# Minibinder design against an oxidoreductase strand and its neighbouring helices

The surface covered by the binder consisted of a hydrophobic β-strand, two helices rich in aliphatic side chains, and adjoining loops, with arginines supplying its charged groups. It belonged to an SDR family NAD(P)-dependent oxidoreductase from Streptomyces, and the sequence used may represent only one domain of that protein.

Target sequence: MTGPNGRVVLITGASSGIGAATARVLAQRGMRVVVNYLTNTEAAQGVVADIEAAGGRAMAVQADVREVSAVEDMVGQVRAA

Starting minibinder, 89 residues: QSLSGSFFLLLLLFPEDVDDEYLEFVLARIRSLLAPAREEFEEEGWRIGARRLDPGTLEIFVRGRGSSAAERLAEWFIEKAPEIAEALQ

Modelled complex:
């Protein structure tokens, strides 16, 4: 998780707006970015694709982060990856 | 009522065996970086902060409502993202 490929950061609502912009900057700085989204899969995949095209590492994960259990499940999923 | 548009979380995942003292040091640095935004935007109803979510996870949260501050807050976060990333190295 913290190897030579940088630290893992998960960003909620990252398919657009503040989240997407933050994801791009953190990935540019060497962090491995998890793009969380609720419904807009295409936008989330676009953010991931942009990060990967710039040489970064990212993945998209769908979850409704208004639910505490969903956040916990998502963190577990990311740690297992 | 939906809170998803006004709620933003950034979860920083560390190894579960990360040194406790180091993580607290990182948390303090992050809180110091966030303090100006918290003071500026708290008057507009925004809550900004950081906390330890579990032994290996730090959470940065931005919660609020009102569109007038959202653009300024977004610009602030984009400007600070590099400093946040640096604090984690």
């Amino acid at each position: 998780m913290t190897g030579p490929n940088g630290r893992v950061v998960l960003i909620t609502g990252a398919s657009s707006g503040i989240g997407a912009a933050t994801a791009r900057v953190l990935a540019q700085r060497g962090m491995r970015v998890v793009v969380n989204y609720l419904t807009n899969t295409e936008a989330a995949q676009g953010v991931v694709a942009d990060i990967e095209a710039a040489g970064g590492r990212a993945m998209a994960v769908q979850a409704d982060v208004r639910e505490v259990s969903a956040v916990e499940d998502m963190v577990g999923q990311v740690r297992a990856a | 009522q939906s809170l998803s548009g006004s709620f933003f979380l950034l979860l920083l995942l560390f190894p579960e065996d990360v040194d406790d003292e180091y993580l607290e040091f990182v948390l303090a640095r992050i809180r110091s970086l966030l303090a100006p935004a918290r003071e500026e935007f708290e008057e507009e109803g925004w809550r900004i902060g950081a906390r330890r979510l579990d032994p290996g996870t730090l959470e940065i949260f931005v919660r609020g409502r009102g569109s007038s501050a959202a653009e300024r807050l977004a610009e602030w976060f984009i400007e600070k993202a590099p400093e946040i990333a640096e604090a984690l190295q």

All structures and binding outcomes described here were computed rather than measured.

In the starting complex, the binder's first strand paired with the target strand. Binder Leu9, Leu11 and Leu13 formed backbone hydrogen bonds with target Thr12, Leu10 and Val8, respectively. The binder's second helix lay along the target helix running from Ile18 to Arg29, and its end reached target Met31 and Arg7. Binder Phe14, Glu16, Gly56 and Thr57 gathered around target Arg79. Each step applied substitutions to the incumbent, the best design up to that point, and was compared with it.

## The paired strands

The first step combined L11R with E16S, and predicted binding was reduced. Binder Arg11 kept the backbone hydrogen bond to target Leu10 but no longer packed against that residue, while Ser16 lost the glutamate's contact with target Arg79. A charged side chain on an aliphatic surface and a shortened loop residue could each have contributed.

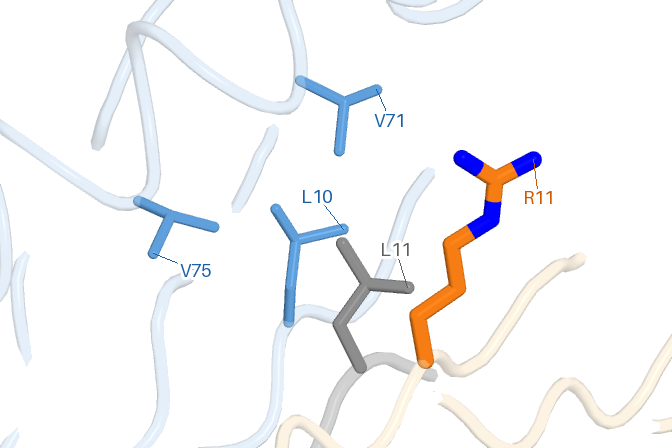
L11R beside target Leu10, Val71 and Val75, with the old side chain in gray, the new one in orange and target residues in blue. Throughout, dashed lines are the polar contacts of just the one model drawn; the text counts only contacts that most of the models share.

With L13Q and F14Y, predicted affinity fell. Binder Leu13 had nestled among target Val8, Val78 and Arg79; glutamine instead lay against Val75 and Arg79, without the backbone bond to Val8. The hydrogen bonds from binder positions 14, 56 and 57 to target Arg79 also disappeared. A polar amide probably suited this hydrophobic site poorly, although its effect could not be separated from the tyrosine's.

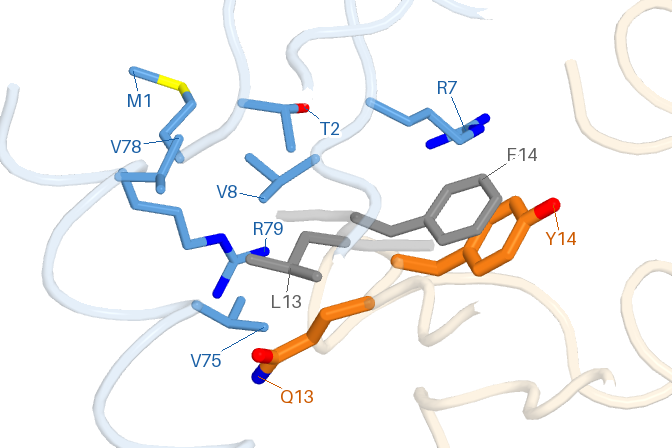
L13Q and F14Y with target Arg7, Val8, Val75, Val78 and Arg79.

The pair F7I and L10H was expected to give a weaker binder. Histidine at binder position 10 exchanged leucine's contacts with target Val9 and Leu26 for Ile11 and Thr22, and binder Ile7 only grazed target Thr12. The polar imidazole may have been a poor substitute for leucine between the target's strand and helix.

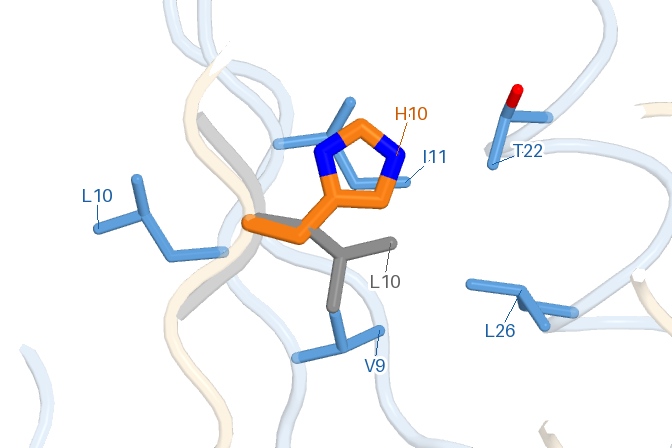
L10H among target Val9, Ile11, Thr22 and Leu26.

Introducing L13A, P15E and L27S together reduced predicted binding. Binder Ala13 preserved the backbone bond to target Val8, but gave up the packing against Val8, Val78 and Arg79. Binder Glu15 reached target Asn5, and position 27 made no stable contact before or after. This suggested that strand pairing at position 13 needed the support of a sizeable side chain.

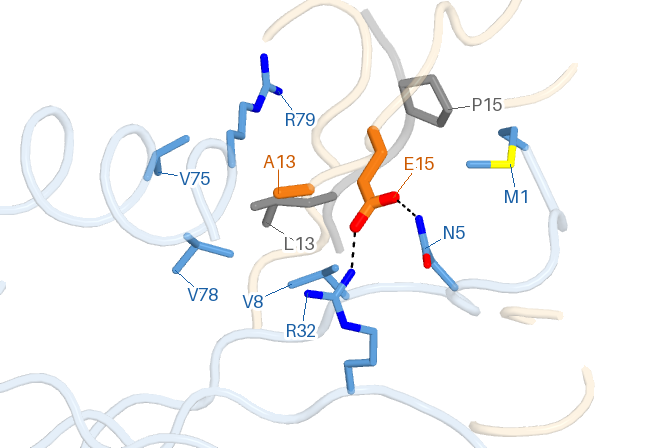
L13A and P15E with target Asn5, Val8, Val78 and Arg79.

When L9V accompanied L13N, predicted affinity fell sharply. The binder could no longer be placed reliably on the target, leaving no new contacts to interpret. Both leucines had anchored the paired strands, so altering the two ends at once may have undermined the pairing.

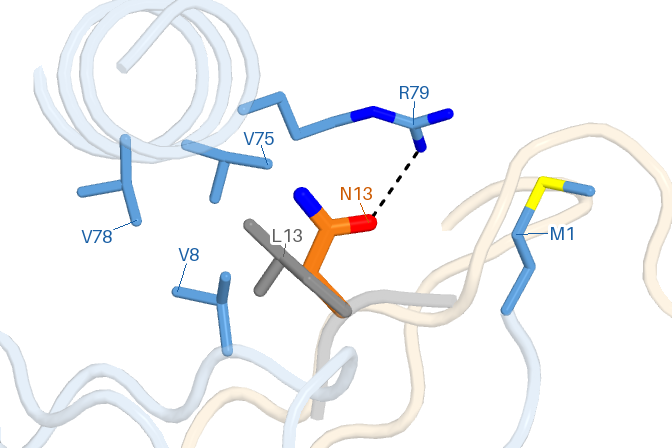
L13N with target Val8, Val75, Val78 and Arg79.

The next step made P15I, Y22K and L88W, and predicted binding was reduced. The binder strand slipped by two residues: its Leu11 took over the bonds to target Thr12 from Leu9, and its Ile15 paired with target Val8. Binder Lys22 lay near the like charge of target Arg7, while Trp88 rested against target Arg7 and Met31 without the former hydrogen bond. Replacing proline, which lacks a backbone NH, plausibly permitted the alternative register. The starting design remained the incumbent.

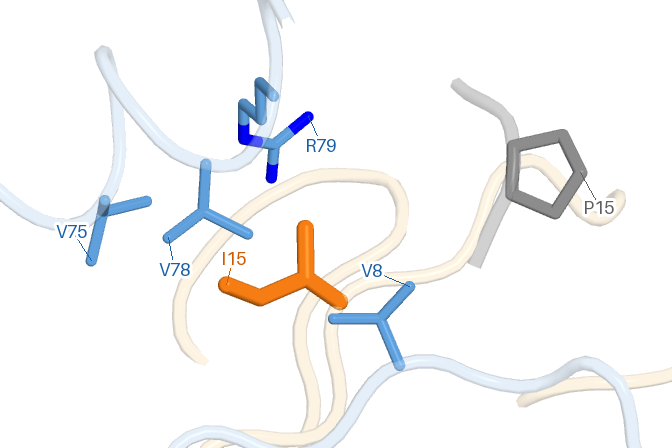
P15I with target Val8, Val75, Val78 and Arg79, the old binder laid onto the new pose.

## The Arg7–Met31 patch and the target helices

L12F and L88Q together improved predicted binding, and both were carried forward. The larger binder Phe12 retained the contact with target Val9 and extended to Met31. Binder Gln88 kept the backbone hydrogen bond to target Arg7 and added a further hydrogen bond and packing there. The substitutions may have been complementary, with the ring covering the methionine that binder Leu88 had touched and the amide engaging the arginine.

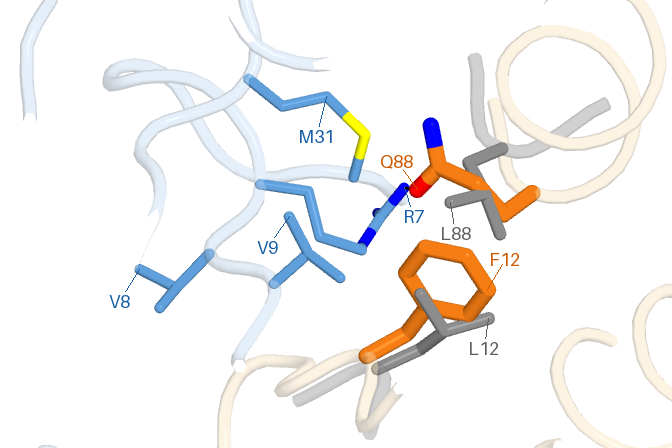
L88Q and L12F with target Arg7, Val9 and Met31.

Against this incumbent, F7L, F8Y and L9Y lowered predicted affinity. Binder Phe8 had touched target Ile11, Ile18, Gly19 and Thr22, whereas tyrosine retained only Ile18. Binder Leu7 lost the contact with target Val65, but Tyr9 preserved the interactions with target Thr12. The losses pointed to positions 7 and 8, the latter perhaps having little room for a hydroxyl group.

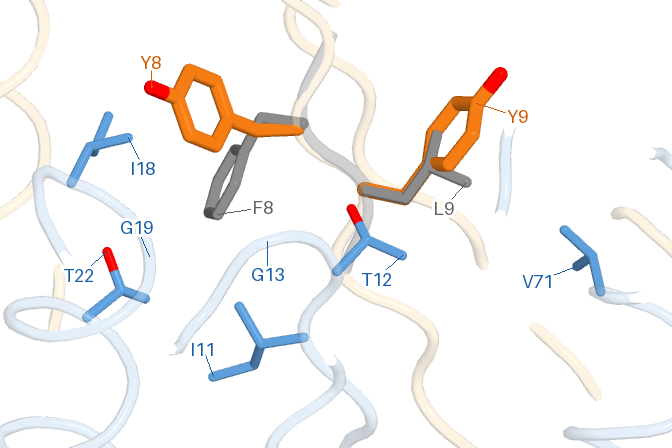
F8Y and L9Y with target Ile11, Thr12, Ile18, Gly19 and Thr22.

The design bearing L53Y, I78L and A81L was expected to be a stronger binder and became the incumbent. Where binder Ala81 had touched only target Val25, leucine spanned Thr22, Val25 and Leu26. Binder Tyr53 settled against target Val71, which leucine had scarcely reached, and Leu78 maintained the contact with target Ala21. Fuller packing against both target helices was a likely explanation, though no substitution was tested alone.

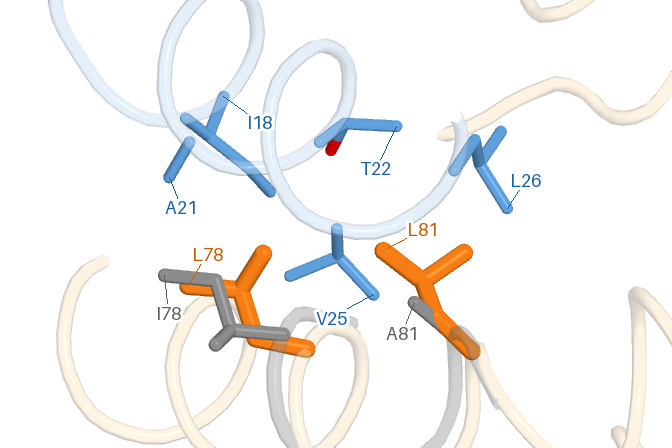
A81L and I78L along target Ile18, Ala21, Thr22, Val25 and Leu26.

Predicted binding was essentially unchanged by L11E with Q88A, and neither was retained. Binder Glu11 kept its backbone bond and packed against target Leu10, Val71 and Val75, presumably through its methylene groups. Binder Ala88 held only the backbone bond to target Arg7, and Tyr53 left target Val71. New hydrogen bonds formed from binder Pro55 to target Arg79 and from binder Gln89 to target Arg29, so gains and losses may have cancelled.

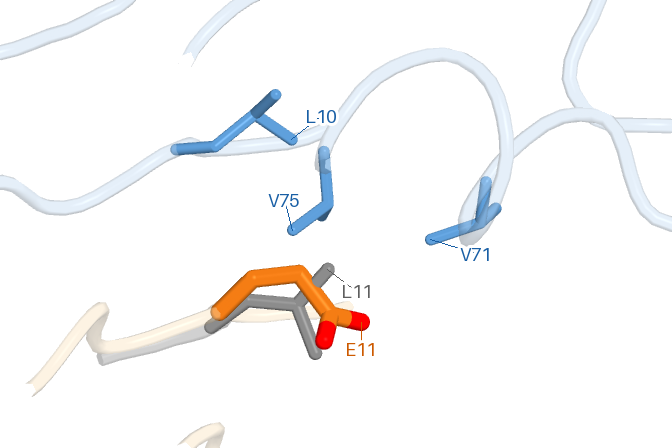
L11E beside target Leu10, Val71 and Val75.

After F12I and A74E, predicted affinity rose, and this design replaced the incumbent. Binder Ile12 stayed on target Val9 but touched Arg7 in place of Met31. Binder Glu74 lay against target Ile18, as alanine had. Elsewhere, binder Phe8 lost target Ile18 and binder Leu10 lost target Thr22, so the contacts did not readily explain the gain. Isoleucine's preference for β-strands offered one possible reason.

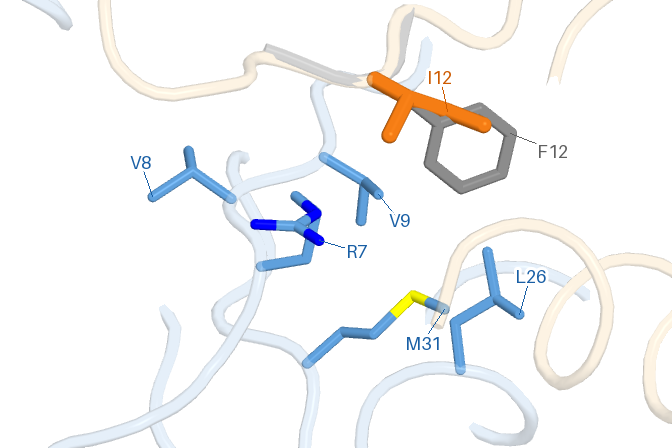
F12I with target Arg7, Val9, Leu26 and Met31.

## The periphery and target Arg79

Y22E and E79R left predicted affinity about the same, and the incumbent stood. Neither binder position made a persistent target contact before or after substitution, which probably explained why the changes in charge were tolerated.

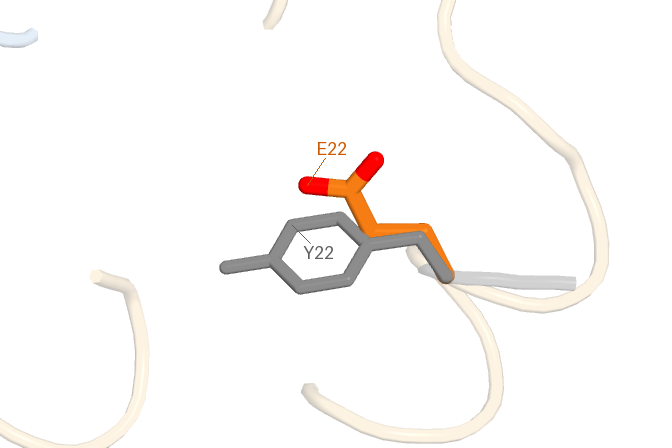
Y22E on the binder, with no target residue close enough to be drawn.

Pairing E16D with Y22E produced no appreciable change in predicted binding. Binder Asp16 formed a salt bridge with target Arg79, against which glutamate had simply packed, and binder Glu22 remained out of contact. A peripheral ion pair often barely repays the cost of displacing water, as may have happened here. Neither substitution was kept.

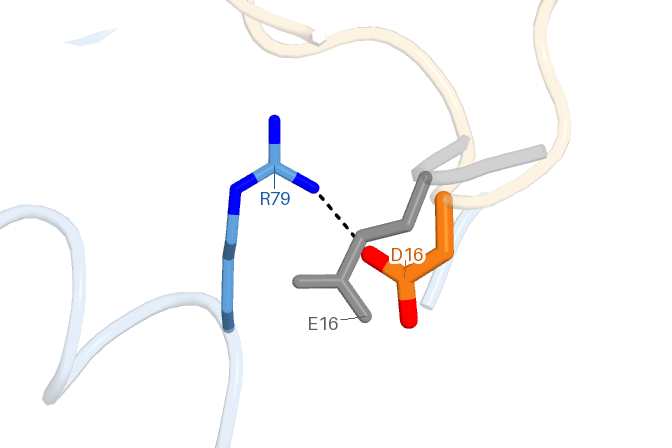
E16D beside target Arg79.

## The centre of the strand and the binder's C-terminus

With L11W and L78H, predicted binding was greatly reduced. Binder Trp11 kept its backbone bond and touched target Leu10, Thr12 and Val71, but binder Tyr53 lost a hydrogen bond to the backbone of target Glu72. Binder His78 contacted target Ala21 and Val25, whereas the incumbent's leucine had covered Ile18 and Ala21. Crowding by the indole, a polar ring on a hydrophobic helix face, or both could have been responsible.

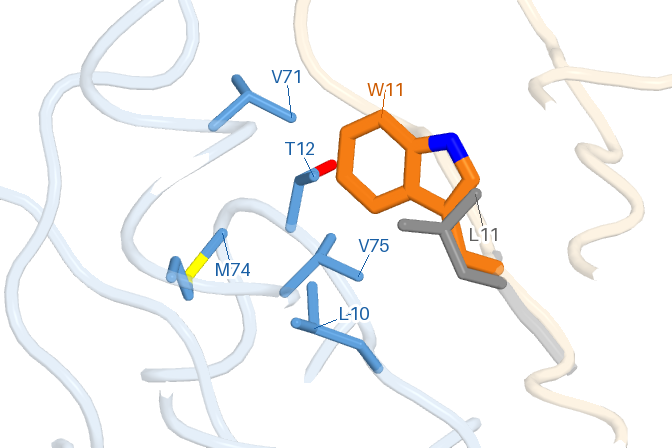
L11W among target Leu10, Thr12, Val71, Met74 and Val75.

E16D combined with Q88I was expected to bind about as well as the incumbent, which was retained. The salt bridge from binder Asp16 to target Arg79 reappeared. Binder Ile88 kept the backbone bond to target Arg7 and the packing against Met31, while losing glutamine's other contacts with Arg7. Those contacts therefore seemed dispensable in this setting.

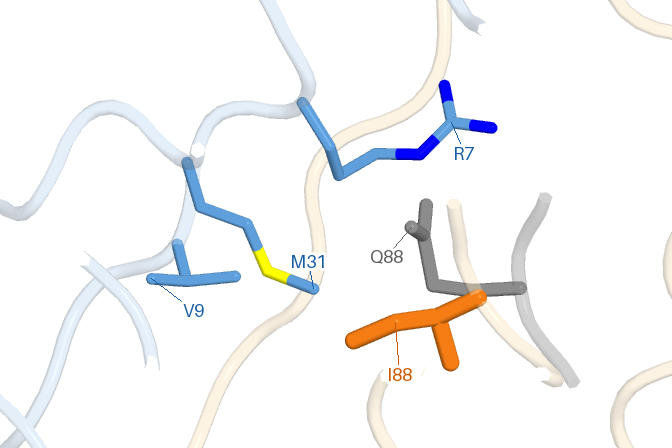
Q88I with target Arg7, Val9 and Met31.

L11A and F14V brought a steep fall in predicted affinity. Binder Ala11 still paired with target Leu10 through the backbone but no longer packed against it. Binder Val14 kept the same partners as phenylalanine, although binder Glu16 and Thr57 both lost hold of target Arg79. Shrinking two hydrophobic side chains probably left the strand and its following loop less well supported.

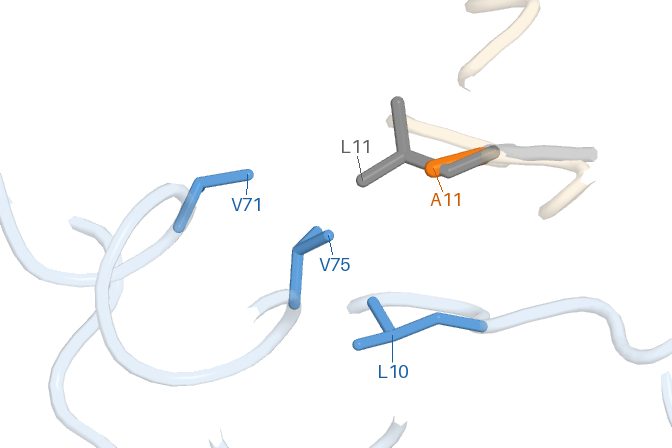
L11A beside target Leu10, Val71 and Val75.

The combination of L11I, P15L and Q88I was predicted to be a weaker binder. The pose shifted: binder Ile11 lost its backbone bond to target Leu10 and lay against target Ile11, while binder Leu10 replaced Leu9 in pairing with target Thr12. Binder Phe8 left target Ile11 and Thr22. Binder Leu15 touched target Arg7, and Ile88 behaved as before. As with P15I, a slipped register accompanied a hydrophobic replacement of the proline, although β-branching at position 11 might also have contributed.

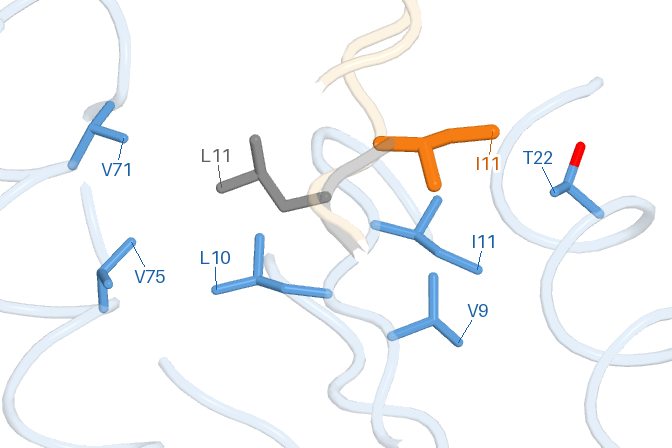
L11I with target Val9, Leu10, Ile11, Val71 and Val75.

## The interface as a whole

The best design was the incumbent established by F12I and A74E. Relative to the start it carried L12I, L53Y, A74E, I78L, A81L and L88Q. Its predicted binding was greatly improved, and its interface was modelled with confidence.

Final sequence: QSLSGSFFLLLILFPEDVDDEYLEFVLARIRSLLAPAREEFEEEGWRIGARRYDPGTLEIFVRGRGSSAAERLEEWFLEKLPEIAEAQQ

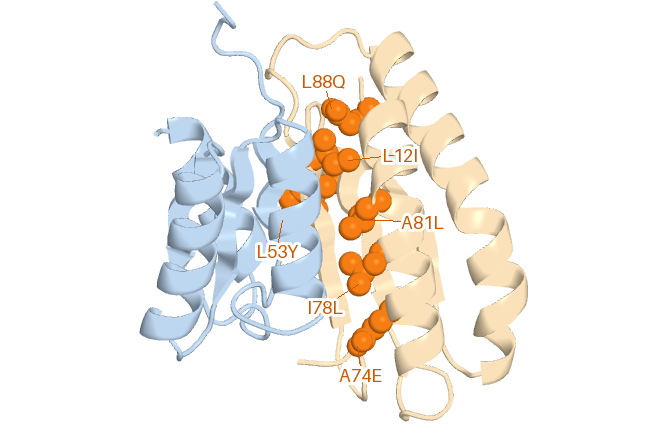
The whole final complex, with the target in pale blue, the binder in pale orange and side chains that differ from the start as orange spheres.

The predictions favored a binder strand held in register, with positions 9, 11 and 13 paired to target Thr12, Leu10 and Val8. They supported phenylalanine at binder position 8, leucine at 9, 10, 11 and 13, and isoleucine at 12. Around the strand, they favored binder leucines at 78 and 81 against the target's Ile18–Leu26 helix face, Tyr53 against target Val71, and hydrogen bonds from binder positions 14, 56 and 57 to target Arg79. Glutamine at binder position 88 suited target Arg7, although alanine and isoleucine appeared tolerable.

Because substitutions always came in groups, what to avoid was likewise an inference. Weaker predicted binding accompanied small or polar residues at binder position 13, histidine at 10 or 78, tyrosine at 8, and replacement of Pro15. At position 11, arginine, alanine, tryptophan and isoleucine all occurred in designs expected to be weaker binders; only glutamate, which kept both pairing and packing with little change in size, was tolerated. Altering peripheral charges offered no predicted gain.